# Mutating a nanobody against a DUF2442 protein

The target was a DUF2442 domain-containing protein from Bacteroidota.

Target sequence: MNTLERTLSIINVSFKDNSTMILDLSNKRSVYIPLNEFPVIAALTSEERGDFEIIDDEYLSFLEIDEIYSLKELIG

Starting nanobody, numbered sequentially: QVQLQESGGGLVQAGGSLRLSCTVSGRTRSVKVVGWFRQAAGKGREFVAAMRWRSGTTYHTDSVKGRFTISKDSAKNTMYLQMNSLKPEDTAVYYCAHAYILDPETLEFLIRNWGQGTQVTVSS

Modelled complex:
Amino acid sequence: MNTLERTLSIINVSFKDNSTMILDLSNKRSVYIPLNEFPVIAALTSEERGDFEIIDDEYLSFLEIDEIYSLKELIG
Amino acid sequence: QVQLQESGGGLVQAGGSLRLSCTVSGRTRSVKVVGWFRQAAGKGREFVAAMRWRSGTTYHTDSVKGRFTISKDSAKNTMYLQMNSLKPEDTAVYYCAHAYILDPETLEFLIRNWGQGTQVTVSS
């Protein structure tokens, strides 16, 4: 079964100034997300925030956090 | 890249007990959730129980609450499902699965991969 529309994908994740999470998306745009909107992510050290995995191009998982985050949840 | 191997299925009388095992191997560092799902003949797979691998937090579907207990032996990377007070309705192929919990309130999962399955048959 095929769809004619493609969903947005997470291409990369990065962090700026310990205050902002940056999502690079498959549409070549980037979303800047204040970390205070995700207190559990904000509580990670810079090293811990760098230890992440993008799952199925759609979910963000950090080694130190049990929960995973969907792209929908991250960008609202 | 995470492998799952189930064992412990078999034939048991109603009211009896069985313990299923699931050994987890491969890239286990990033494993978040391992769980049990079951599939009765002619039906889809349904959630039974799951465990957050690091914390040990457990989740059970309502119909098995109080009868089934999920646990692990971290030294052996093995998860167990202790099934007590078994009923004929528990008859199914039981699958171990590597997953993520998307919503713990509604027990919604993202499944990464499945084990081979082990048959549990409960006779009256």
């Amino acid at each position: 079964m095929n769809t004619l529309e493609r969903t947005l994908s997470i291409i990369n994740v990065s962090f700026k100034d310990n205050s902002t999470m940056i999502l690079d998306l498959s549409n070549k745009r980037s979303v800047y997300i204040p970390l205070n909107e995700f207190p559990v992510i904000a509580a990670l050290t810079s090293e811990e925030r760098g230890d992440f995995e993008i799952i199925d191009d759609e979910y963000l998982s950090f080694l130190e956090i049990d929960e995973i985050y969907s792209l929908k949840e991250l960008i609202g | 890249q995470v492998q799952l191997q189930e064992s412990g299925g078999g034939l048991v009388q109603a009211g009896g007990s069985l313990r299923l095992s699931c050994t987890v191997s491969g890239r286990t560092r990033s494993v978040k959730v391992v769980g049990w799902f079951r599939q009765a003949a002619g039906k889809g797979r349904e959630f039974v129980a799951a465990m957050r691998w690091r914390s040990g937090t457990t989740y059970h579907t309502d119909s098995v609450k109080g009868r089934f207990t999920i646990s692990k032996d971290s030294a052996k990377n093995t998860m167990y499902l202790q099934m007590n007070s078994l009923k004929p309705e528990d008859t199914a192929v039981y699958y171990c699965a590597h997953a993520y919990i998307l919503d713990p309130e509604t027990l919604e999962f993202l499944i990464r991969n499945w084990g081979q399955g082990t048959q549990v048959t409960v006779s009256s």

All structures and binding changes were predicted by computer, not measured in the laboratory.

## The CDR3 loop

Round 1 introduced Thr106Gly and Leu110Tyr into the binder. Thr106 had no steady contact, while Leu110 lay against the target's Tyr59. With both mutations present, the binder's hold was predicted to tighten. Tyr110 reached the target's Ile55, Tyr59 and Ile68 and hydrogen-bonded to Asp56, while Gly106 stayed unengaged. A ring with a hydroxyl plausibly suited this hydrophobic patch and its acidic edge. Both mutations were kept.

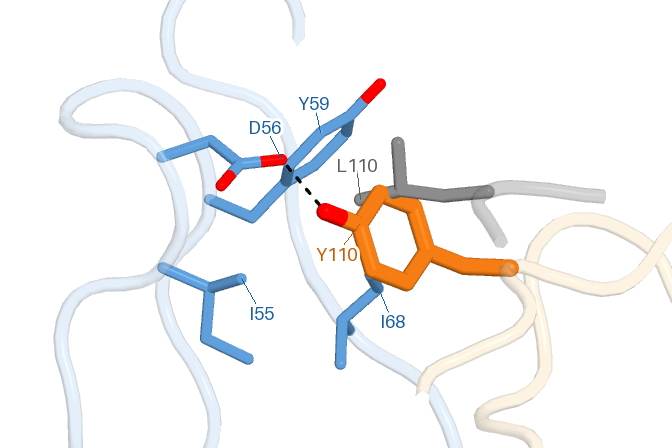
Leu110Tyr, with the old side chain gray, the new one orange and the target's Ile55, Asp56, Tyr59 and Ile68 blue. Dashes in these pictures mark polar contacts in a single prediction; the text counts only contacts that most of the models share.

Round 2 added Leu102Val and Asp103Ser. Leu102 had touched the target's Tyr59 and Ile68; Asp103 had no regular partner. The outcome was a predicted gain in binding. Val102 retained Ile68, and Ser103 met the target's Tyr69, hydrogen-bonded to Glu73 and paired backbones with Ile68. A small neutral residue may have sat more easily beside glutamate, though neither change was isolated. This design became the incumbent.

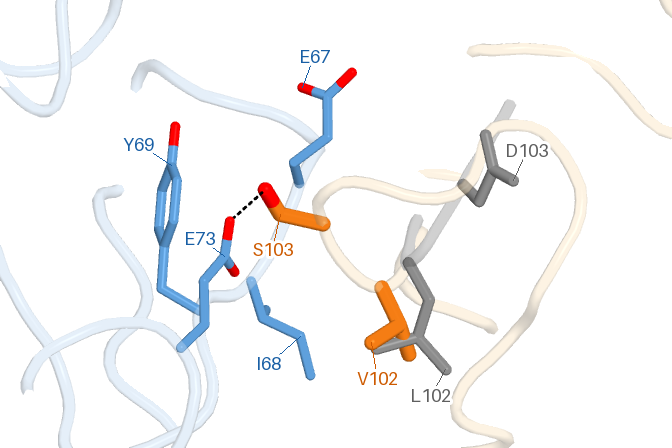
Leu102Val and Asp103Ser near the target's Glu67, Ile68, Tyr69 and Glu73, with the old binder superposed on the new pose.

Round 3 tried Val102Leu and Glu105Gly. Val102 rested on the target's Ile68, and Glu105 made no lasting contact. This form was predicted to grip about as tightly as the incumbent, which stayed. Leu102 regained the target's Tyr59 and Gly105 remained free, suggesting that either hydrophobic residue could serve at 102.

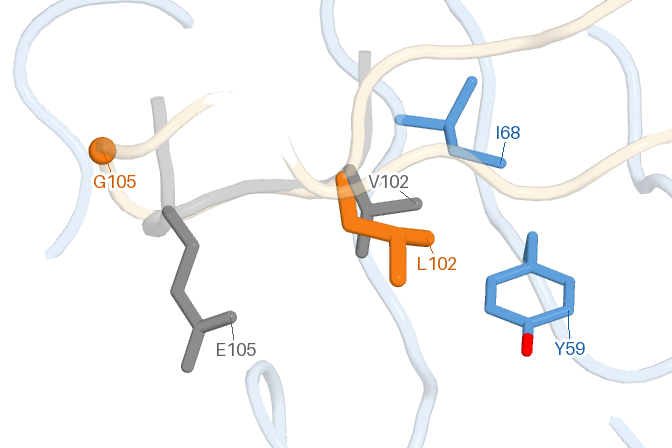
Val102Leu and Glu105Gly, shown with the target's Tyr59 and Ile68.

## Position 110 and its neighbors

Round 4 combined Tyr110Leu with Ile111Val. Tyr110 spanned the target's Ile55, Asp56, Tyr59 and Ile68, whereas Ile111 had no steady partner. Afterward, the modelled binder held on more loosely than the incumbent. Leu110 reached only Tyr59 and Val111 gained nothing, so reduced packing and the missing hydrogen bond were the likely causes.

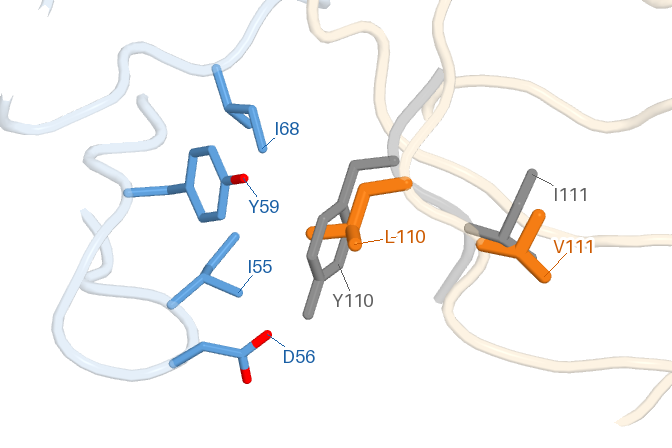
Tyr110Leu and Ile111Val, with the target's Ile55, Asp56, Tyr59 and Ile68.

Round 5 paired Tyr100Phe with Tyr110Ile. Both tyrosines had touched the target's Ile55 and Ile68. The pair counted as a heavy loser for predicted binding. Phe100 preserved both contacts, but Ile110 kept only the target's Ile55 and Tyr59. The bond to Asp56 was again missing, pointing toward position 110.

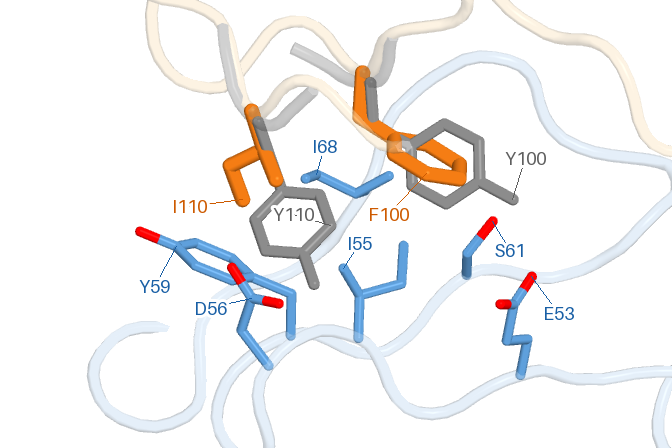
Tyr100Phe and Tyr110Ile near the target's Ile55, Asp56, Tyr59 and Ile68, with the old binder superposed.

Round 6 made Ser103Asn and Tyr110Leu, replacing side chains that hydrogen-bonded to the target's Glu73 and Asp56, respectively. With these in place, the hold was expected to loosen greatly. Asn103 had no steady contact, and Leu110 touched the target's Tyr59 and Ile68 without bonding to Asp56. The two losses may have compounded each other.

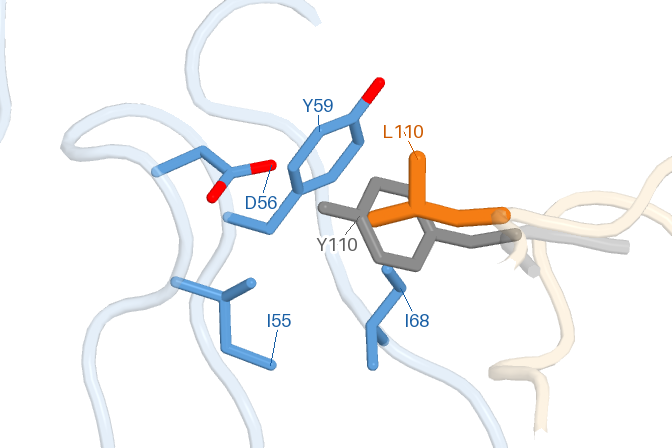
Tyr110Leu beside the target's Ile55, Asp56, Tyr59 and Ile68.

Round 7 altered the same two hydrogen-bonding residues through Ser103Asp and Tyr110Leu. The outcome was a large loss of predicted binding. Asp103 disengaged, and Leu110 again lay on the target's Tyr59 and Ile68. Amide and acid fared alike at 103, so charge alone was an unlikely explanation.

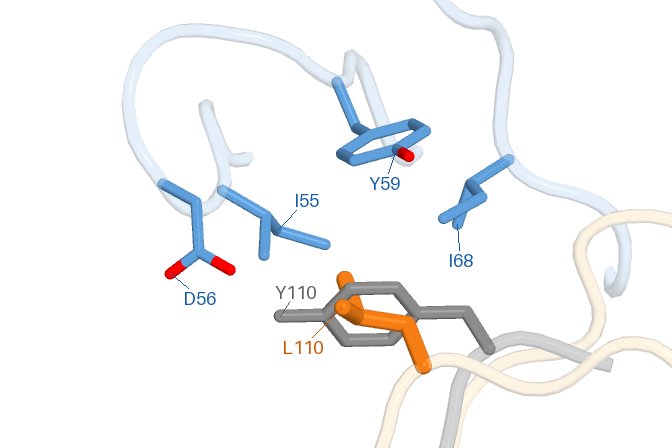
Tyr110Leu among the target's Ile55, Asp56, Tyr59 and Ile68.

## The CDR2 and CDR1 side

Round 8 brought Arg54Tyr together with Tyr110Asp. Arg54, in CDR2, bonded to the target's Leu63 backbone and formed a salt bridge with Asp66; Tyr110 covered the patch around Tyr59. This form gripped far less tightly in the prediction. Tyr54 merely leaned on the target's Glu64, and Asp110 lost all steady contact. Removing a positive charge and adding a negative one probably suited this acidic surface poorly.

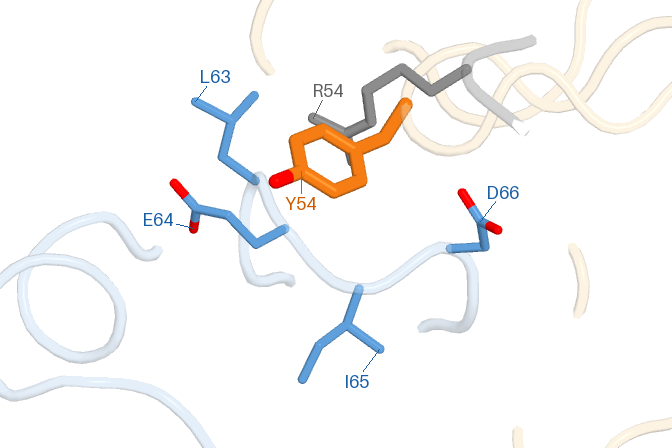
Arg54Tyr beside the target's Leu63, Glu64, Ile65 and Asp66.

Round 9 tested Lys32Arg and Tyr110Met. Lys32, in CDR1, hydrogen-bonded to the target's Ser61 and the backbones of Phe62 and Ile65, while Tyr110 bonded to Asp56. After these mutations, the predicted hold was looser than the incumbent's. Arg32 maintained all three bonds, but Met110 touched only the target's Tyr59, making it the likelier cause.

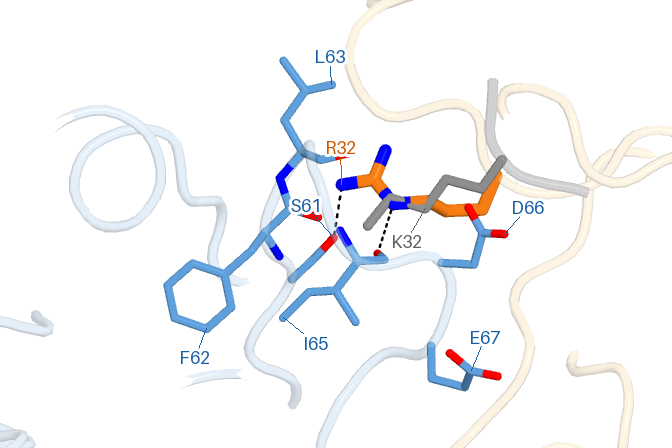
Lys32Arg against the target's Ser61, Phe62, Leu63, Ile65 and Asp66.

## The patch around the target's Tyr59

Round 10 joined Val102Leu to Tyr110Leu, at two positions that shared the target's Ile68. The combination was judged a heavy loser for computed binding. Leu102 covered the target's Tyr59 and Ile68, while Leu110 retained only Tyr59. Since Leu102 had been tolerated in round 3, suspicion fell on losing the tyrosine.

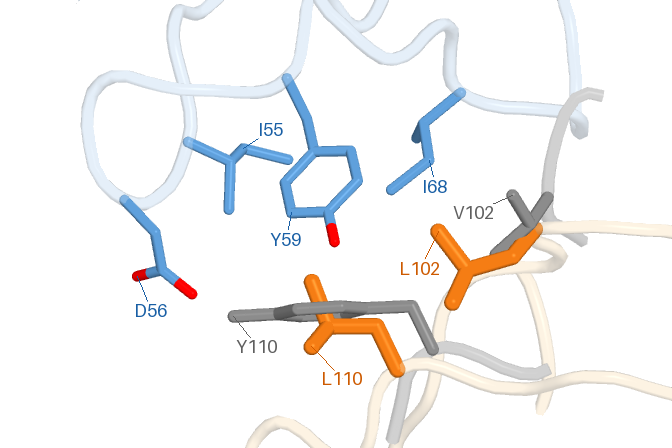
Val102Leu and Tyr110Leu, with the target's Ile55, Asp56, Tyr59 and Ile68.

Round 11 changed the same neighbors of the target's Ile68 with Val102Ala and Tyr110Trp. Given both mutations, the hold was predicted to slacken sharply. Ala102 only grazed the target's Glu67 and Ile68, and Trp110 met Tyr59 and Ile68 but missed Ile55 and Asp56. Aromatic bulk was apparently insufficient, at least alongside a shortened residue 102.

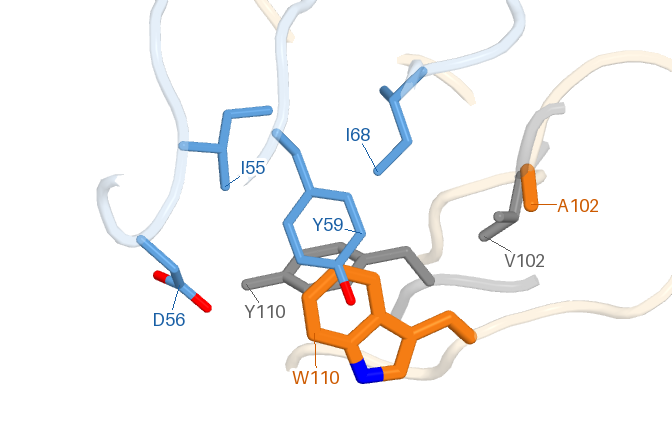
Val102Ala and Tyr110Trp near the target's Ile55, Asp56, Tyr59 and Ile68.

## Position 32 and the flanks of CDR3

Round 12 introduced Lys32Val and Arg112His. Lys32 donated hydrogen bonds to the target's Ser61, Phe62 and Ile65; Arg112 only brushed Glu53 and Ile55. The result was a large predicted loss of binding. No reliable pose emerged, so new contacts could not be read. Valine's inability to replace lysine's side-chain bonds was a plausible cause.

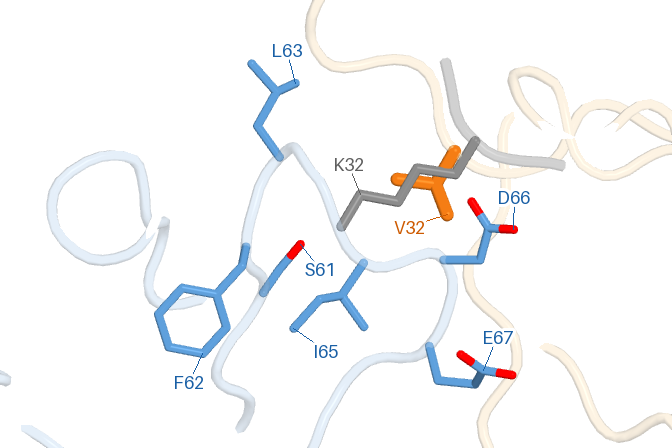
Lys32Val, shown with the target's Ser61, Phe62, Leu63, Ile65 and Asp66.

Round 13 tried Tyr100Gly and Ile101Leu. Tyr100 lay on the target's Ile55 and Ile68, while Ile101 touched Glu67 and paired backbones with Asp66 and Ile68. This form was computed to grip about as tightly as the incumbent, which remained. Gly100 scarcely reached Ile68, and Leu101 touched Asp66 and Glu67, keeping the Ile68 bond. The ring at 100 seemed dispensable here.

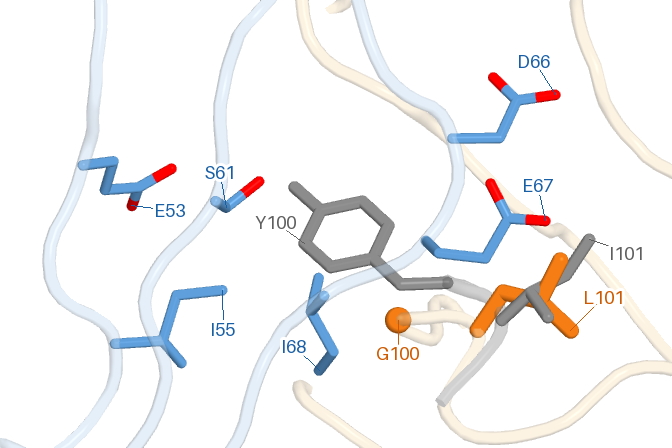
Tyr100Gly and Ile101Leu near the target's Ile55, Asp66, Glu67 and Ile68.

Round 14 coupled Ile101Leu with Arg112Tyr, replacing that backbone-paired isoleucine and the arginine skimming the target's Glu53 and Ile55. Afterward, the binder was expected to hold more loosely than the incumbent. Leu101 lost the bond to the target's Asp66, and Tyr112 settled on Ile55. That bond had also been absent in round 13, so losing a positive charge at 112 may have mattered more.

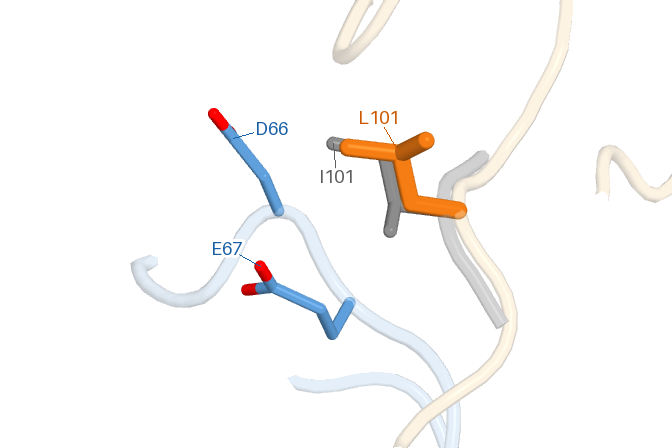
Ile101Leu beside the target's Asp66 and Glu67.

## Position 103 and nearby residues

Round 15 made Tyr100Leu and Ser103Ile. Tyr100 touched the target's Ile55 and Ile68; Ser103 engaged Ile68, Tyr69 and Glu73. The pair was rated a loser for predicted binding. Leu100 kept only Ile68, while Ile103 packed broadly, from Glu67 to Glu73, but lost the Glu73 hydrogen bond. Hydrophobic bulk beside two glutamates may have been unfavorable.

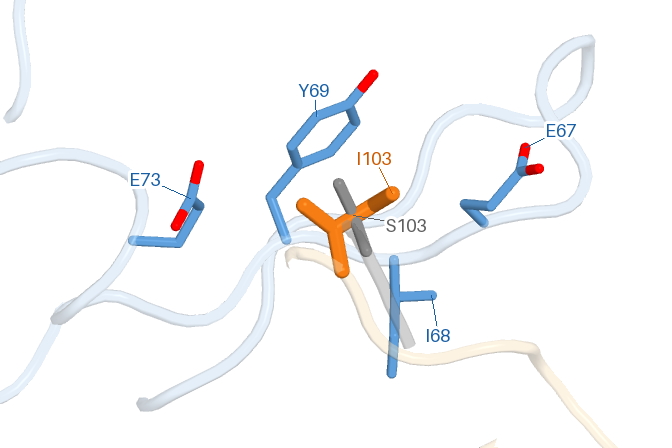
Ser103Ile with the target's Glu67, Ile68, Tyr69 and Glu73.

Round 16 applied Ser103Asp and Gly106Thr, exchanging the serine bonded to the target's Glu73 and an unengaged glycine. With both present, the predicted hold stayed about the same, and the incumbent stood. Neither new residue made steady contact. Serine's bonds thus seemed expendable here, which implicated Tyr110Leu in round 7.

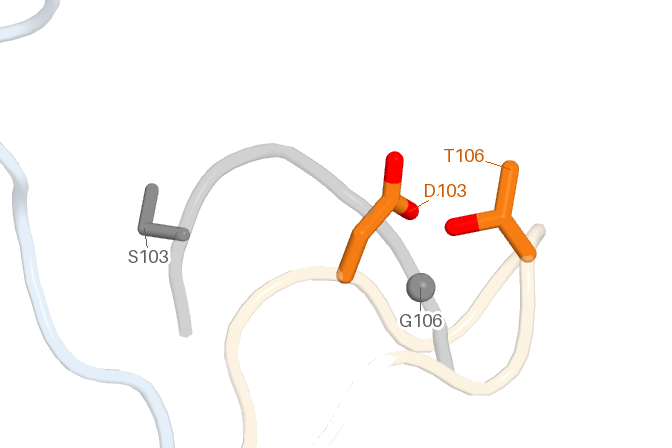
Ser103Asp and Gly106Thr with the old binder superposed and no target residue close enough to draw.

Round 17 combined Val33Thr with Glu105Gly, at positions lacking steady target contact. The outcome was a gain in predicted binding, and both were kept. Neither new residue engaged the target, although the binder's Val102 picked up Tyr59 and Lys32 shifted a bond from Ser61 to the Leu63 backbone. The contacts did not clearly explain the gain, and Glu105Gly had brought none alongside Val102Leu.

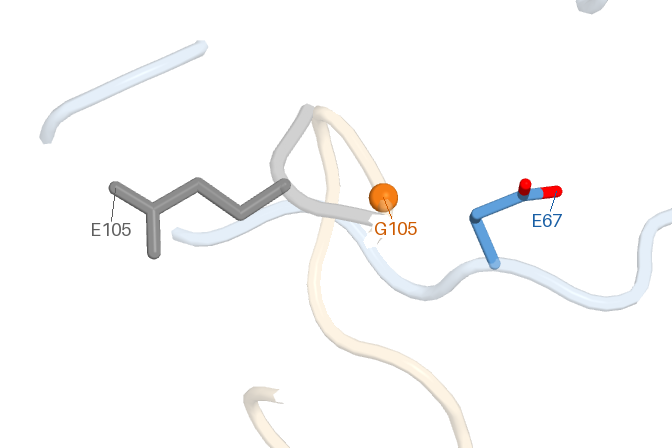
Glu105Gly, shown with the target's Glu67.

## What the target wants

The best design carried Val33Thr, Leu102Val, Asp103Ser, Glu105Gly, Thr106Gly and Leu110Tyr. It was predicted to bind far better than the starting nanobody, with a confidently modelled interface.

Final sequence: QVQLQESGGGLVQAGGSLRLSCTVSGRTRSVKTVGWFRQAAGKGREFVAAMRWRSGTTYHTDSVKGRFTISKDSAKNTMYLQMNSLKPEDTAVYYCAHAYIVSPGGLEFYIRNWGQGTQVTVSS

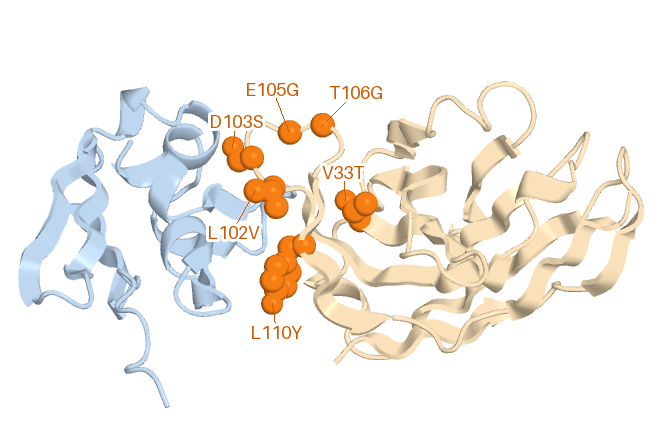
The final complex, with the target pale blue, the binder pale orange and the mutated side chains as orange spheres.

The predictions most consistently favored tyrosine at binder position 110, covering the target's Ile55, Tyr59 and Ile68 while bonding to Asp56. They also favored a long, positive donor at 32 for the target's backbone between Phe62 and Ile65. The binder's Arg29, Arg52, Arg54 and Arg112 completed the charge pairing with the target's Asp51, Glu53, Asp66 and Glu67.

Along the target's Ile68, the favored arrangement was backbone pairing through binder residues 101 and 103, with valine or leucine at 102. Serine suited 103, although aspartate was tolerated with Tyr110 present, and position 100 could accept glycine. The predictions argued against replacing Tyr110, removing the positive charge at 32, 54 or 112, and placing hydrophobic bulk at 103, though each warning rested on paired mutations.